# Nanobody mutations against a bacterial PadR N-terminal domain-containing transcription regulator

Target sequence: MPRLTRPTALVLLALARGLRHGFDVLDATGLESGTVYPILRRLEDAGLVRSHWEPVTESRDAGRPPRRYYELTGAGAEAVREARRRHPDAVEVFAPKGAPGGTPHPA

Starting nanobody, numbered sequentially along the chain: QVQLVESGGGLVQAGGTLKLSCAASGSIVSMLFAAWYRQAPGKQRELVASIGFFGITKYADSVKGRFTISKDNAENTLYLRMNSLKPEDTAVYYCKALLLIGSRTGRYWGQGTQVTVSS

Predicted structure:
Amino acid sequence: MPRLTRPTALVLLALARGLRHGFDVLDATGLESGTVYPILRRLEDAGLVRSHWEPVTESRDAGRPPRRYYELTGAGAEAVREARRRHPDAVEVFAPKGAPGGTPHPA
Amino acid sequence: QVQLVESGGGLVQAGGTLKLSCAASGSIVSMLFAAWYRQAPGKQRELVASIGFFGITKYADSVKGRFTISKDNAENTLYLRMNSLKPEDTAVYYCKALLLIGSRTGRYWGQGTQVTVSS
């Protein structure tokens, strides 16, 4: 059973916010690739995350190869709740907006 | 429809200070990552500073101790405060962000703001 260390919790929380690509998880968490990709592999081995290649039909944009995507499983969603409980200091620093139209930025 | 807009660039003497701003416009749910890059004439664009979703910041070695990346909690606005500016800091500065829009993410660049540091 993988331990919910802070780096592992950050990866789980990033996936919970809808990040699906390893490069985006790196940017969002600020962790190094040598940390993130082994975590993703351990989470997948533990059944908390699954991965797949993008279907070729969805890479219909010219010249773009399929990319590997990650998503939480049901067990992964439970691990996210535990990660929030164990790491309450992993606070989002950008204010989540309830209504972007409420304070629109001028063009 | 979503744009990143930089401001705050200009001409400044060596040793001076500037504060750059980058504001996201349009309908976004949140920023998930943001960064400042710069590009001097004839050089590749380079990372200057970044801030992750959970507040972890990173800086290029050439700017550590002189530049500070920050954000406004309420307005989806990113800042770069640049102290002790040097002629070598002369470049176009670009904002880059990973934005959540509806249920999808996307990476966006601003159009850039010129910073010129005279000796």

All structures and binding effects described here are computational predictions rather than measurements.

## Step 1: Ile28Asn, Leu32Tyr, Gly52Phe and Phe53Tyr

Together, Ile28Asn, Leu32Tyr, Gly52Phe and Phe53Tyr are predicted to be beneficial, and the variant becomes the parent for further mutation. In CDR1, Tyr32 keeps leucine's packing on target Leu19 and adds packing and a backbone hydrogen bond at target Arg17, while position 28 still makes no stable contact.

In CDR2, Phe52 covers target Asp27 through Gly30, a stretch that glycine hardly reached. Tyr53 retains backbone hydrogen bonds to target Ala28 and Val93 and gains a hydrogen bond to Arg17. These additions plausibly outweigh the hydrogen bonds lost from binder Val29 and Lys58, although no single mutation can be credited.

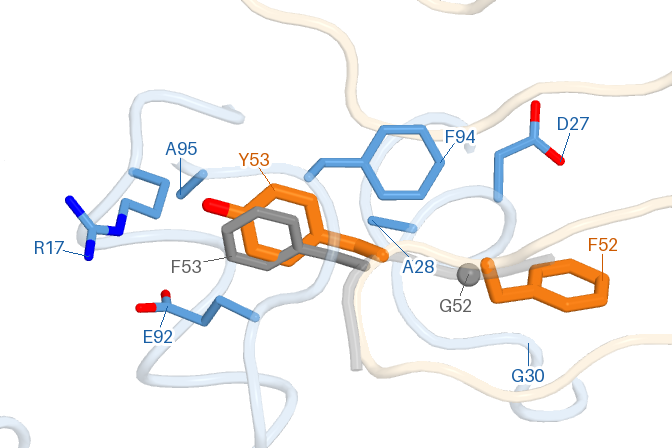
Phe53Tyr and Gly52Phe near target Arg17, Asp27 and Ala28, with old side chains gray, new ones orange and target residues blue. Each close-up shows one of several predicted models, with close polar atoms joined by dashes; only those that persist from model to model count as bonds in the text.

## Step 2: Tyr32Arg, Phe33Leu, Phe54Val and Arg104Leu

The combination of Tyr32Arg, Phe33Leu, Phe54Val and Arg104Leu scores far below the parent, which is retained. The variant cannot be placed reliably on the target, so explanations rest on the parent's contacts. Binder Phe54 lies against target Leu10, Leu13, Thr29, Ala90 and Glu92, a partly hydrophobic patch that valine may be too short to cover. Arg32 could repel target Arg17, Leu33 removes a ring from target Asp27, and Leu104 cannot maintain the salt bridge to target Glu58.

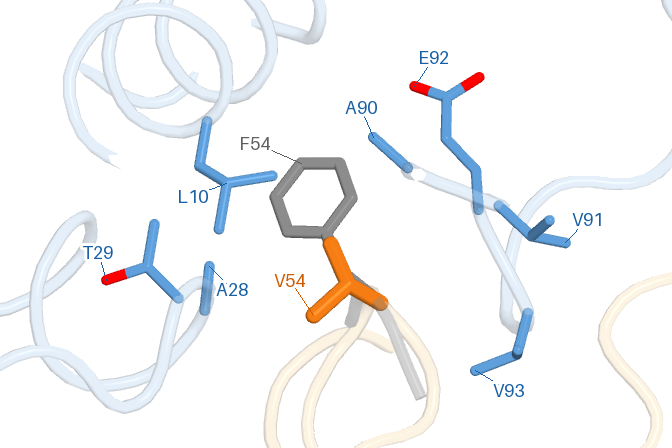
Phe54Val, superposed on the parent's pose, near target Leu10, Thr29 and Ala90.

## Step 3: Phe52Asn

Phe52Asn alone is predicted to be strongly deleterious and is discarded. The parent's ring spans target Asp27, Ala28, Thr29 and Gly30, where a helix gives way to a loop. With the small, polar asparagine the binding mode becomes uncertain, suggesting that broad nonpolar coverage matters here.

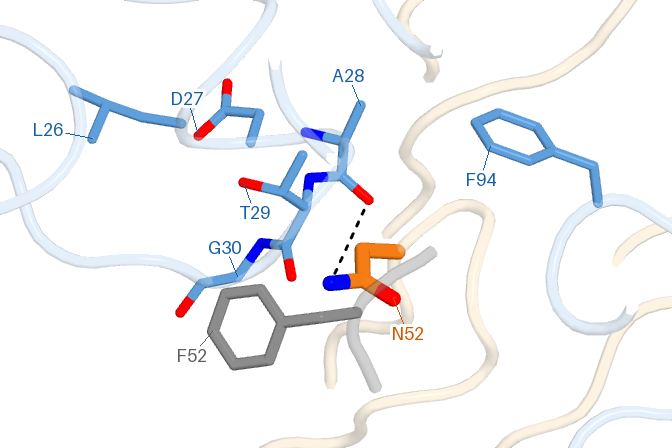
Phe52Asn beside target Asp27, Ala28, Thr29 and Gly30.

## Step 4: Lys58Leu

Lys58Leu scores far below the parent and is also dropped. No dependable pose emerges, although this CDR2 lysine only grazes target Gly30 in the parent. That marginal contact does not explain so large an effect.

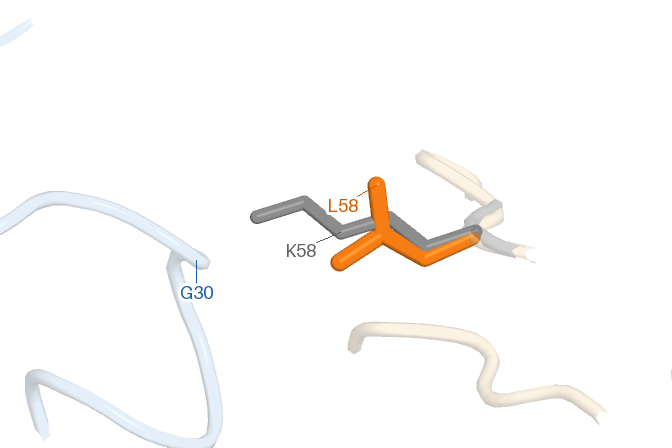
Lys58Leu, superposed on the parent's pose, near target Gly30.

## Step 5: Tyr32Leu, Tyr53Val, Phe54Leu and Ile56Ser

Introducing Tyr32Leu, Tyr53Val, Phe54Leu and Ile56Ser is predicted to be highly deleterious, so the parent stands. Three aromatic side chains shrink at once, including both tyrosines that hydrogen-bond to target Arg17, while Ile56 had little contact to lose. Reduced packing could account for the unresolved pose, but the contributions cannot be separated.

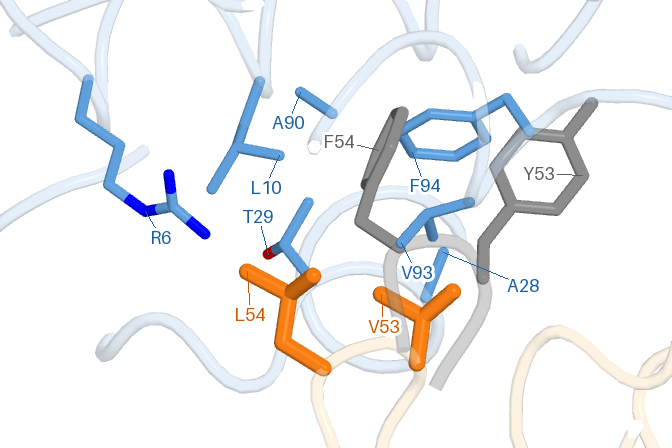
Tyr53Val and Phe54Leu near target Leu10, Ala28 and Val93.

## Step 6: Ile56Val

Ile56Val is predicted to be neutral and is not carried forward. Both residues merely brush target Thr29, so removing one methyl group from this CDR2 side chain apparently costs little.

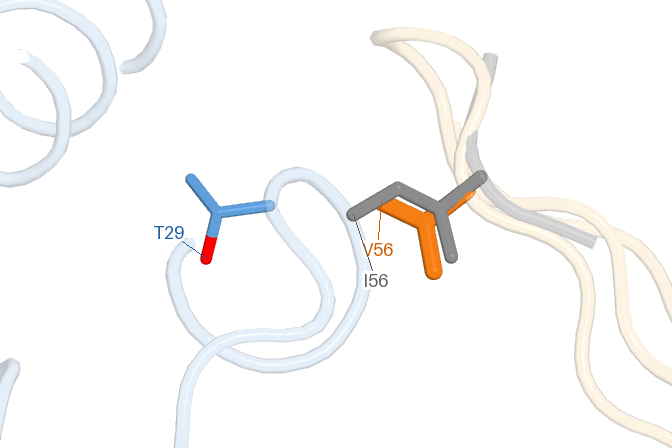
Ile56Val next to target Thr29.

## Step 7: Tyr53Trp

Tyr53Trp scores below the parent, and tyrosine stays. Tryptophan preserves the backbone hydrogen bonds to target Ala28 and Val93 and extends the packing to Leu13 and Ala14, but loses the hydrogen bond to Arg17. Additional contact is thus no guarantee of improvement, and the larger ring may fit this site less comfortably.

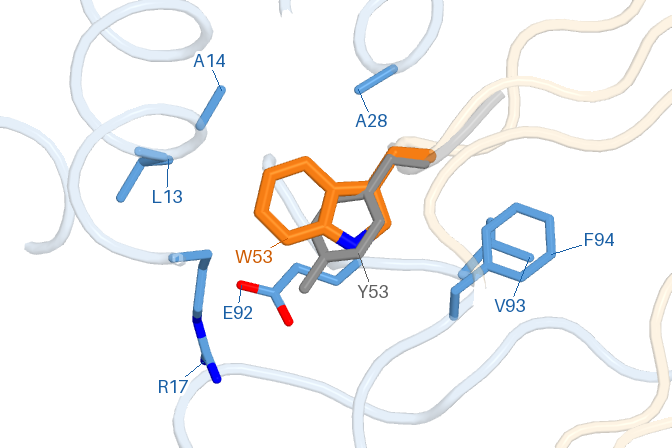
Tyr53Trp among target Leu13, Ala14, Arg17 and Ala28.

## Step 8: Tyr53Phe and Gly55Arg

Paired, Tyr53Phe and Gly55Arg are predicted to be deleterious, and neither is kept. Phe53 packs much as tyrosine does, without the hydrogen bond to target Arg17. Arg55 rests on target Val91 and Val93, which glycine scarcely reached, while binder Ile51 and Asn73 lose contact with target Phe94 and Ala95. A charged residue may suit the two valines poorly, though either mutation could be responsible.

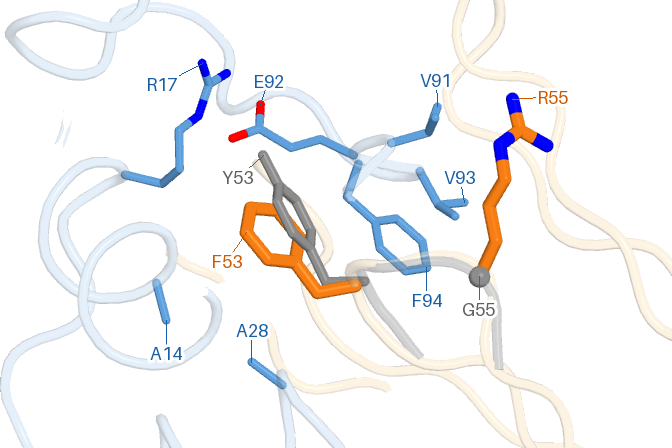
Tyr53Phe and Gly55Arg near target Arg17, Val91 and Val93.

## Step 9: Tyr53Leu, Phe54Ile, Leu100Phe and Arg104Tyr

With Tyr53Leu, Phe54Ile, Leu100Phe and Arg104Tyr, the nanobody scores far below the unchanged parent and lacks a well-defined placement. Two neighboring CDR2 rings disappear, including the one on target Leu10 and Leu13. In CDR3, position 104 loses the charge that paired with target Glu58, and position 100 grows where it hardly met Arg17. The failure cannot be assigned to any one of them.

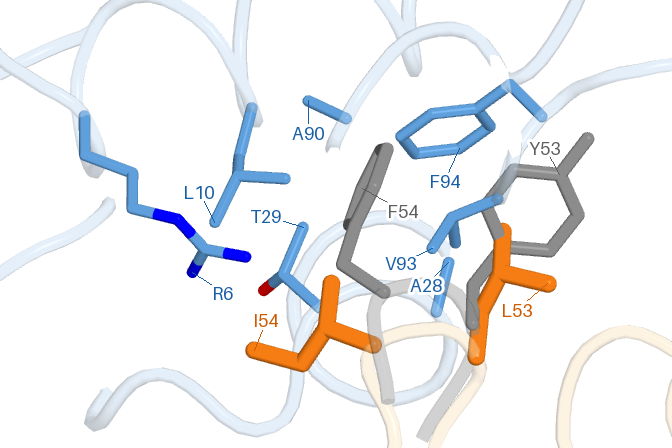
Tyr53Leu and Phe54Ile near target Leu10, Ala28 and Ala90.

## Step 10: Tyr53Arg, Gly55Tyr, Leu98Ile and Arg104Leu

The set Tyr53Arg, Gly55Tyr, Leu98Ile and Arg104Leu is predicted to be severely deleterious and is rejected. Its pose is uncertain, but Arg53 would bring positive charge close to target Arg17, and Tyr55 might crowd target Val91 and Val93. Ile98 reshapes a CDR3 contact with target Asp24, and the Glu58 salt bridge is again forfeited.

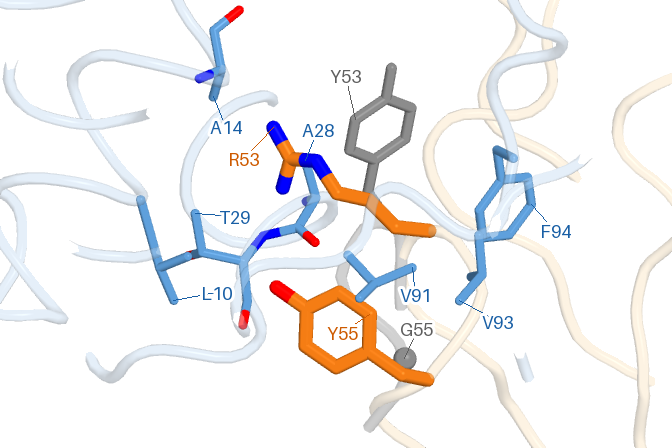
Tyr53Arg and Gly55Tyr, superposed on the parent's pose, near target Ala28, Val91 and Val93.

## Step 11: Val29Phe and Phe33Ala

Val29Phe with Phe33Ala scores above the parent and replaces it. Neither new CDR1 residue makes much contact: Phe29 skims target Ala99, and Ala33 largely gives up the ring's packing on target Asp27. Binder Leu98 now packs on Asp27, and Lys58 recovers its hydrogen bond to the target Gly30 backbone, although the Ile51 and Asn73 contacts lapse. Removing bulk may let neighboring residues settle more favorably, but the two mutations are not tested separately.

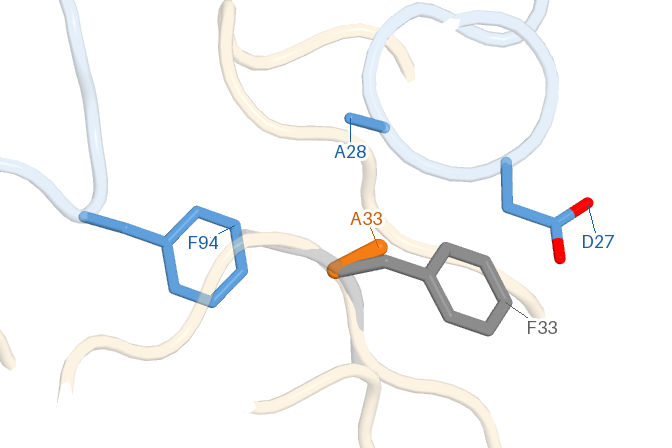
Phe33Ala near target Asp27, Ala28 and Phe94.

## Step 12: Phe29Arg, Phe52Ile, Tyr53Trp and Gly55Thr

Combining Phe29Arg, Phe52Ile, Tyr53Trp and Gly55Thr is predicted to be strongly deleterious, and all four are discarded. Positions 29 and 55 had only glancing contacts. The loss of a credible pose may instead reflect removal of the ring over target Asp27 through Gly30, compounded by a tryptophan that was already unfavorable alone.

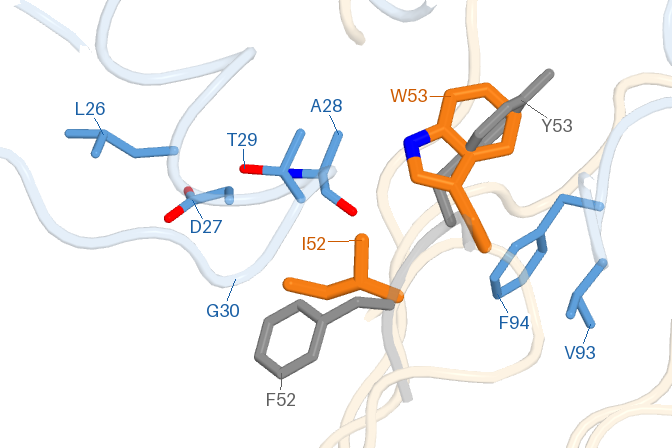
Tyr53Trp and Phe52Ile, superposed on the parent's pose, near target Asp27, Ala28 and Val93.

## Step 13: Asn28Thr and Arg107Trp

Asn28Thr plus Arg107Trp scores far below the parent, which remains in place. Asn28 has no persistent contact, whereas Arg107 in CDR3 packs on target Phe23 and forms salt bridges with Asp24 and Asp27. Tryptophan cannot pair with these acids, making it the likelier cause of the indeterminate pose, even though it removes a like-charge approach to target Arg67.

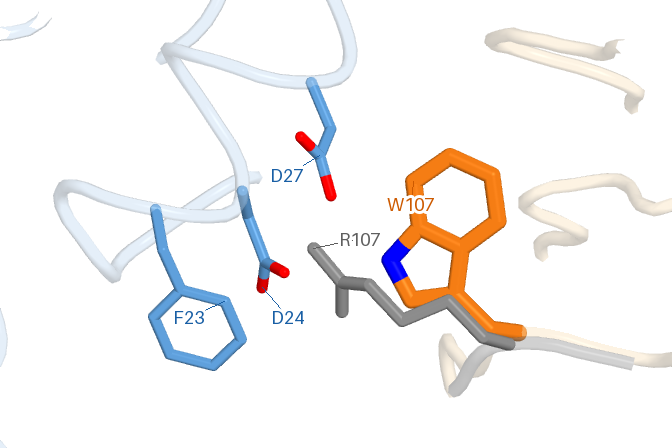
Arg107Trp, superposed on the parent's pose, beside target Phe23, Asp24 and Asp27.

## Step 14: Tyr53Arg, Phe54Gly, Arg104Lys and Arg107Gly

Jointly, Tyr53Arg, Phe54Gly, Arg104Lys and Arg107Gly are predicted to be highly deleterious and are not adopted. The glycines strip away both the ring on target Leu10 and Leu13 and the salt bridges to Asp24 and Asp27, while Arg53 may repel target Arg17. Any of these could leave the pose unsettled. Lys104 conserves charge at a position now only loosely near target Glu58.

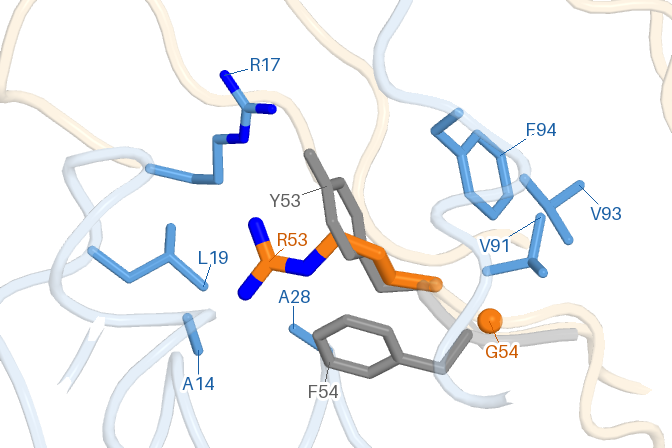
Tyr53Arg and Phe54Gly, superposed on the parent's pose, near target Arg17, Ala28 and Val91.

## Step 15: Tyr53Leu

On its own, Tyr53Leu is predicted to be beneficial and gives a new parent. Leucine relinquishes packing on target Arg17 and Phe94 but keeps it on Ala28 and Glu92, along with the backbone hydrogen bonds to Ala28 and Val93. Tyrosine's hydrogen bond to Arg17 was already absent after step 11.

Elsewhere, binder Met31 gains a backbone hydrogen bond to target Arg17, framework Lys71 bonds to the target Val93 backbone, and Phe29 packs on target Lys97. The smaller side chain may allow closer seating in this background. Its presence in step 9 shows how a failed combination can contain a mutation that is useful in another context.

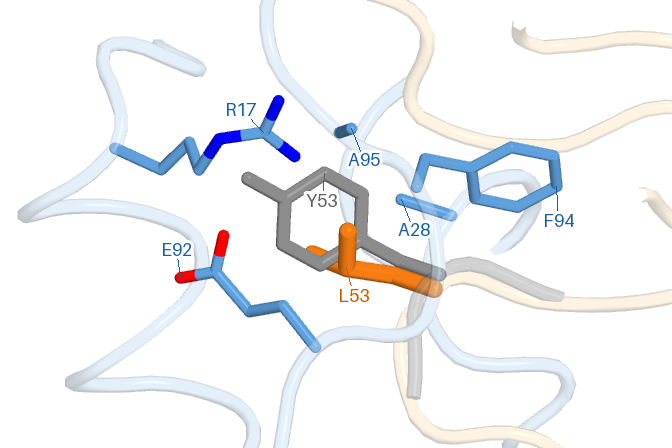
Tyr53Leu among target Arg17, Ala28, Glu92 and Phe94.

## Step 16: Asn28Asp, Tyr32Phe, Phe54Asn and Leu98Met

The variant carrying Asn28Asp, Tyr32Phe, Phe54Asn and Leu98Met scores far below the parent and is set aside without a trustworthy pose. Asn54 would put a polar amide against target Leu10 and Leu13, and Phe32 lacks the hydroxyl that presumably bonds to the target Arg17 backbone. These seem likelier causes than the changes at Asn28, which grazes target Lys97, or Leu98, which packs on Asp27 and Ala28.

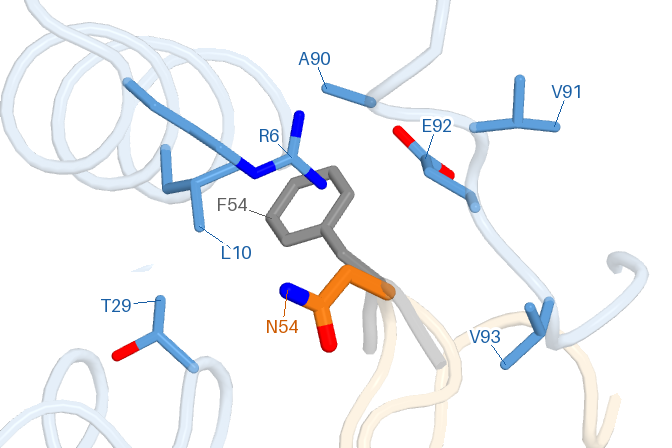
Phe54Asn, superposed on the parent's pose, near target Leu10, Ala90 and Glu92.

## Step 17: Asn28Thr, Tyr32Leu, Phe52Gly and Arg107Trp

Asn28Thr, Tyr32Leu, Phe52Gly and Arg107Trp are together predicted to be severely deleterious, leaving the parent unchanged. Positions 32 and 52 revert to their starting residues, surrendering the rings on target Arg17 and Asp27 through Gly30, while Trp107 removes the salt bridges to the aspartates. These combined losses plausibly explain why no convincing complex is found.

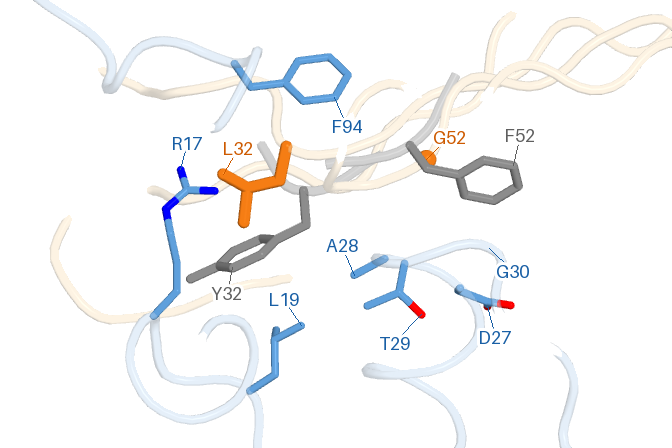
Tyr32Leu and Phe52Gly, superposed on the parent's pose, near target Arg17, Leu19 and Asp27.

## The resulting design and the target's preferences

The best design comes from step 15 and carries Ile28Asn, Val29Phe, Leu32Tyr, Phe33Ala, Gly52Phe and Phe53Leu. It scores far above the starting nanobody, with a confidently predicted interface.

Final sequence: QVQLVESGGGLVQAGGTLKLSCAASGSNFSMYAAAWYRQAPGKQRELVASIFLFGITKYADSVKGRFTISKDNAENTLYLRMNSLKPEDTAVYYCKALLLIGSRTGRYWGQGTQVTVSS

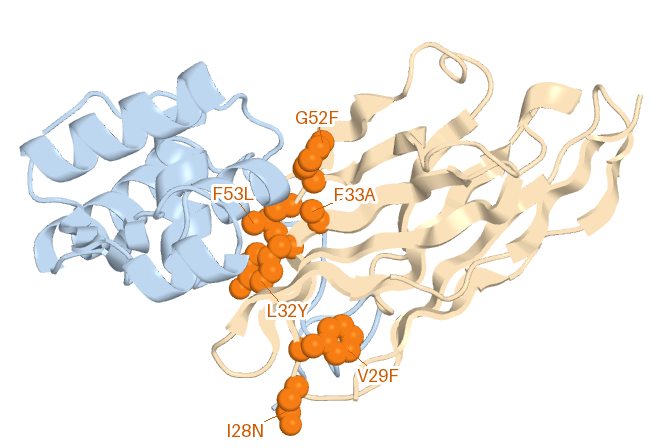
The final complex, with the target pale blue, the binder pale orange and side chains that differ from the start as orange spheres.

The predictions favor an interface centered on CDR2. Binder Phe52 covers target Asp27 through Gly30, Phe54 covers Leu10, Leu13 and Ala90, and between them a moderately sized leucine at 53 accompanies backbone hydrogen bonds to Ala28 and Val93. On the flanks, they favor Tyr32 against target Arg17 and Leu19, positively charged Arg107 against Asp24 and Asp27, and Lys58 near Gly30. Alanine at 33, paired with Phe29, is preferred to the original ring.

Single mutations argue against asparagine at 52, tryptophan at 53 and leucine at 58. Evidence from combinations, which is less certain, also disfavors shrinking Phe54, enlarging Gly55, removing the charge at 107 and placing arginine beside target Arg17.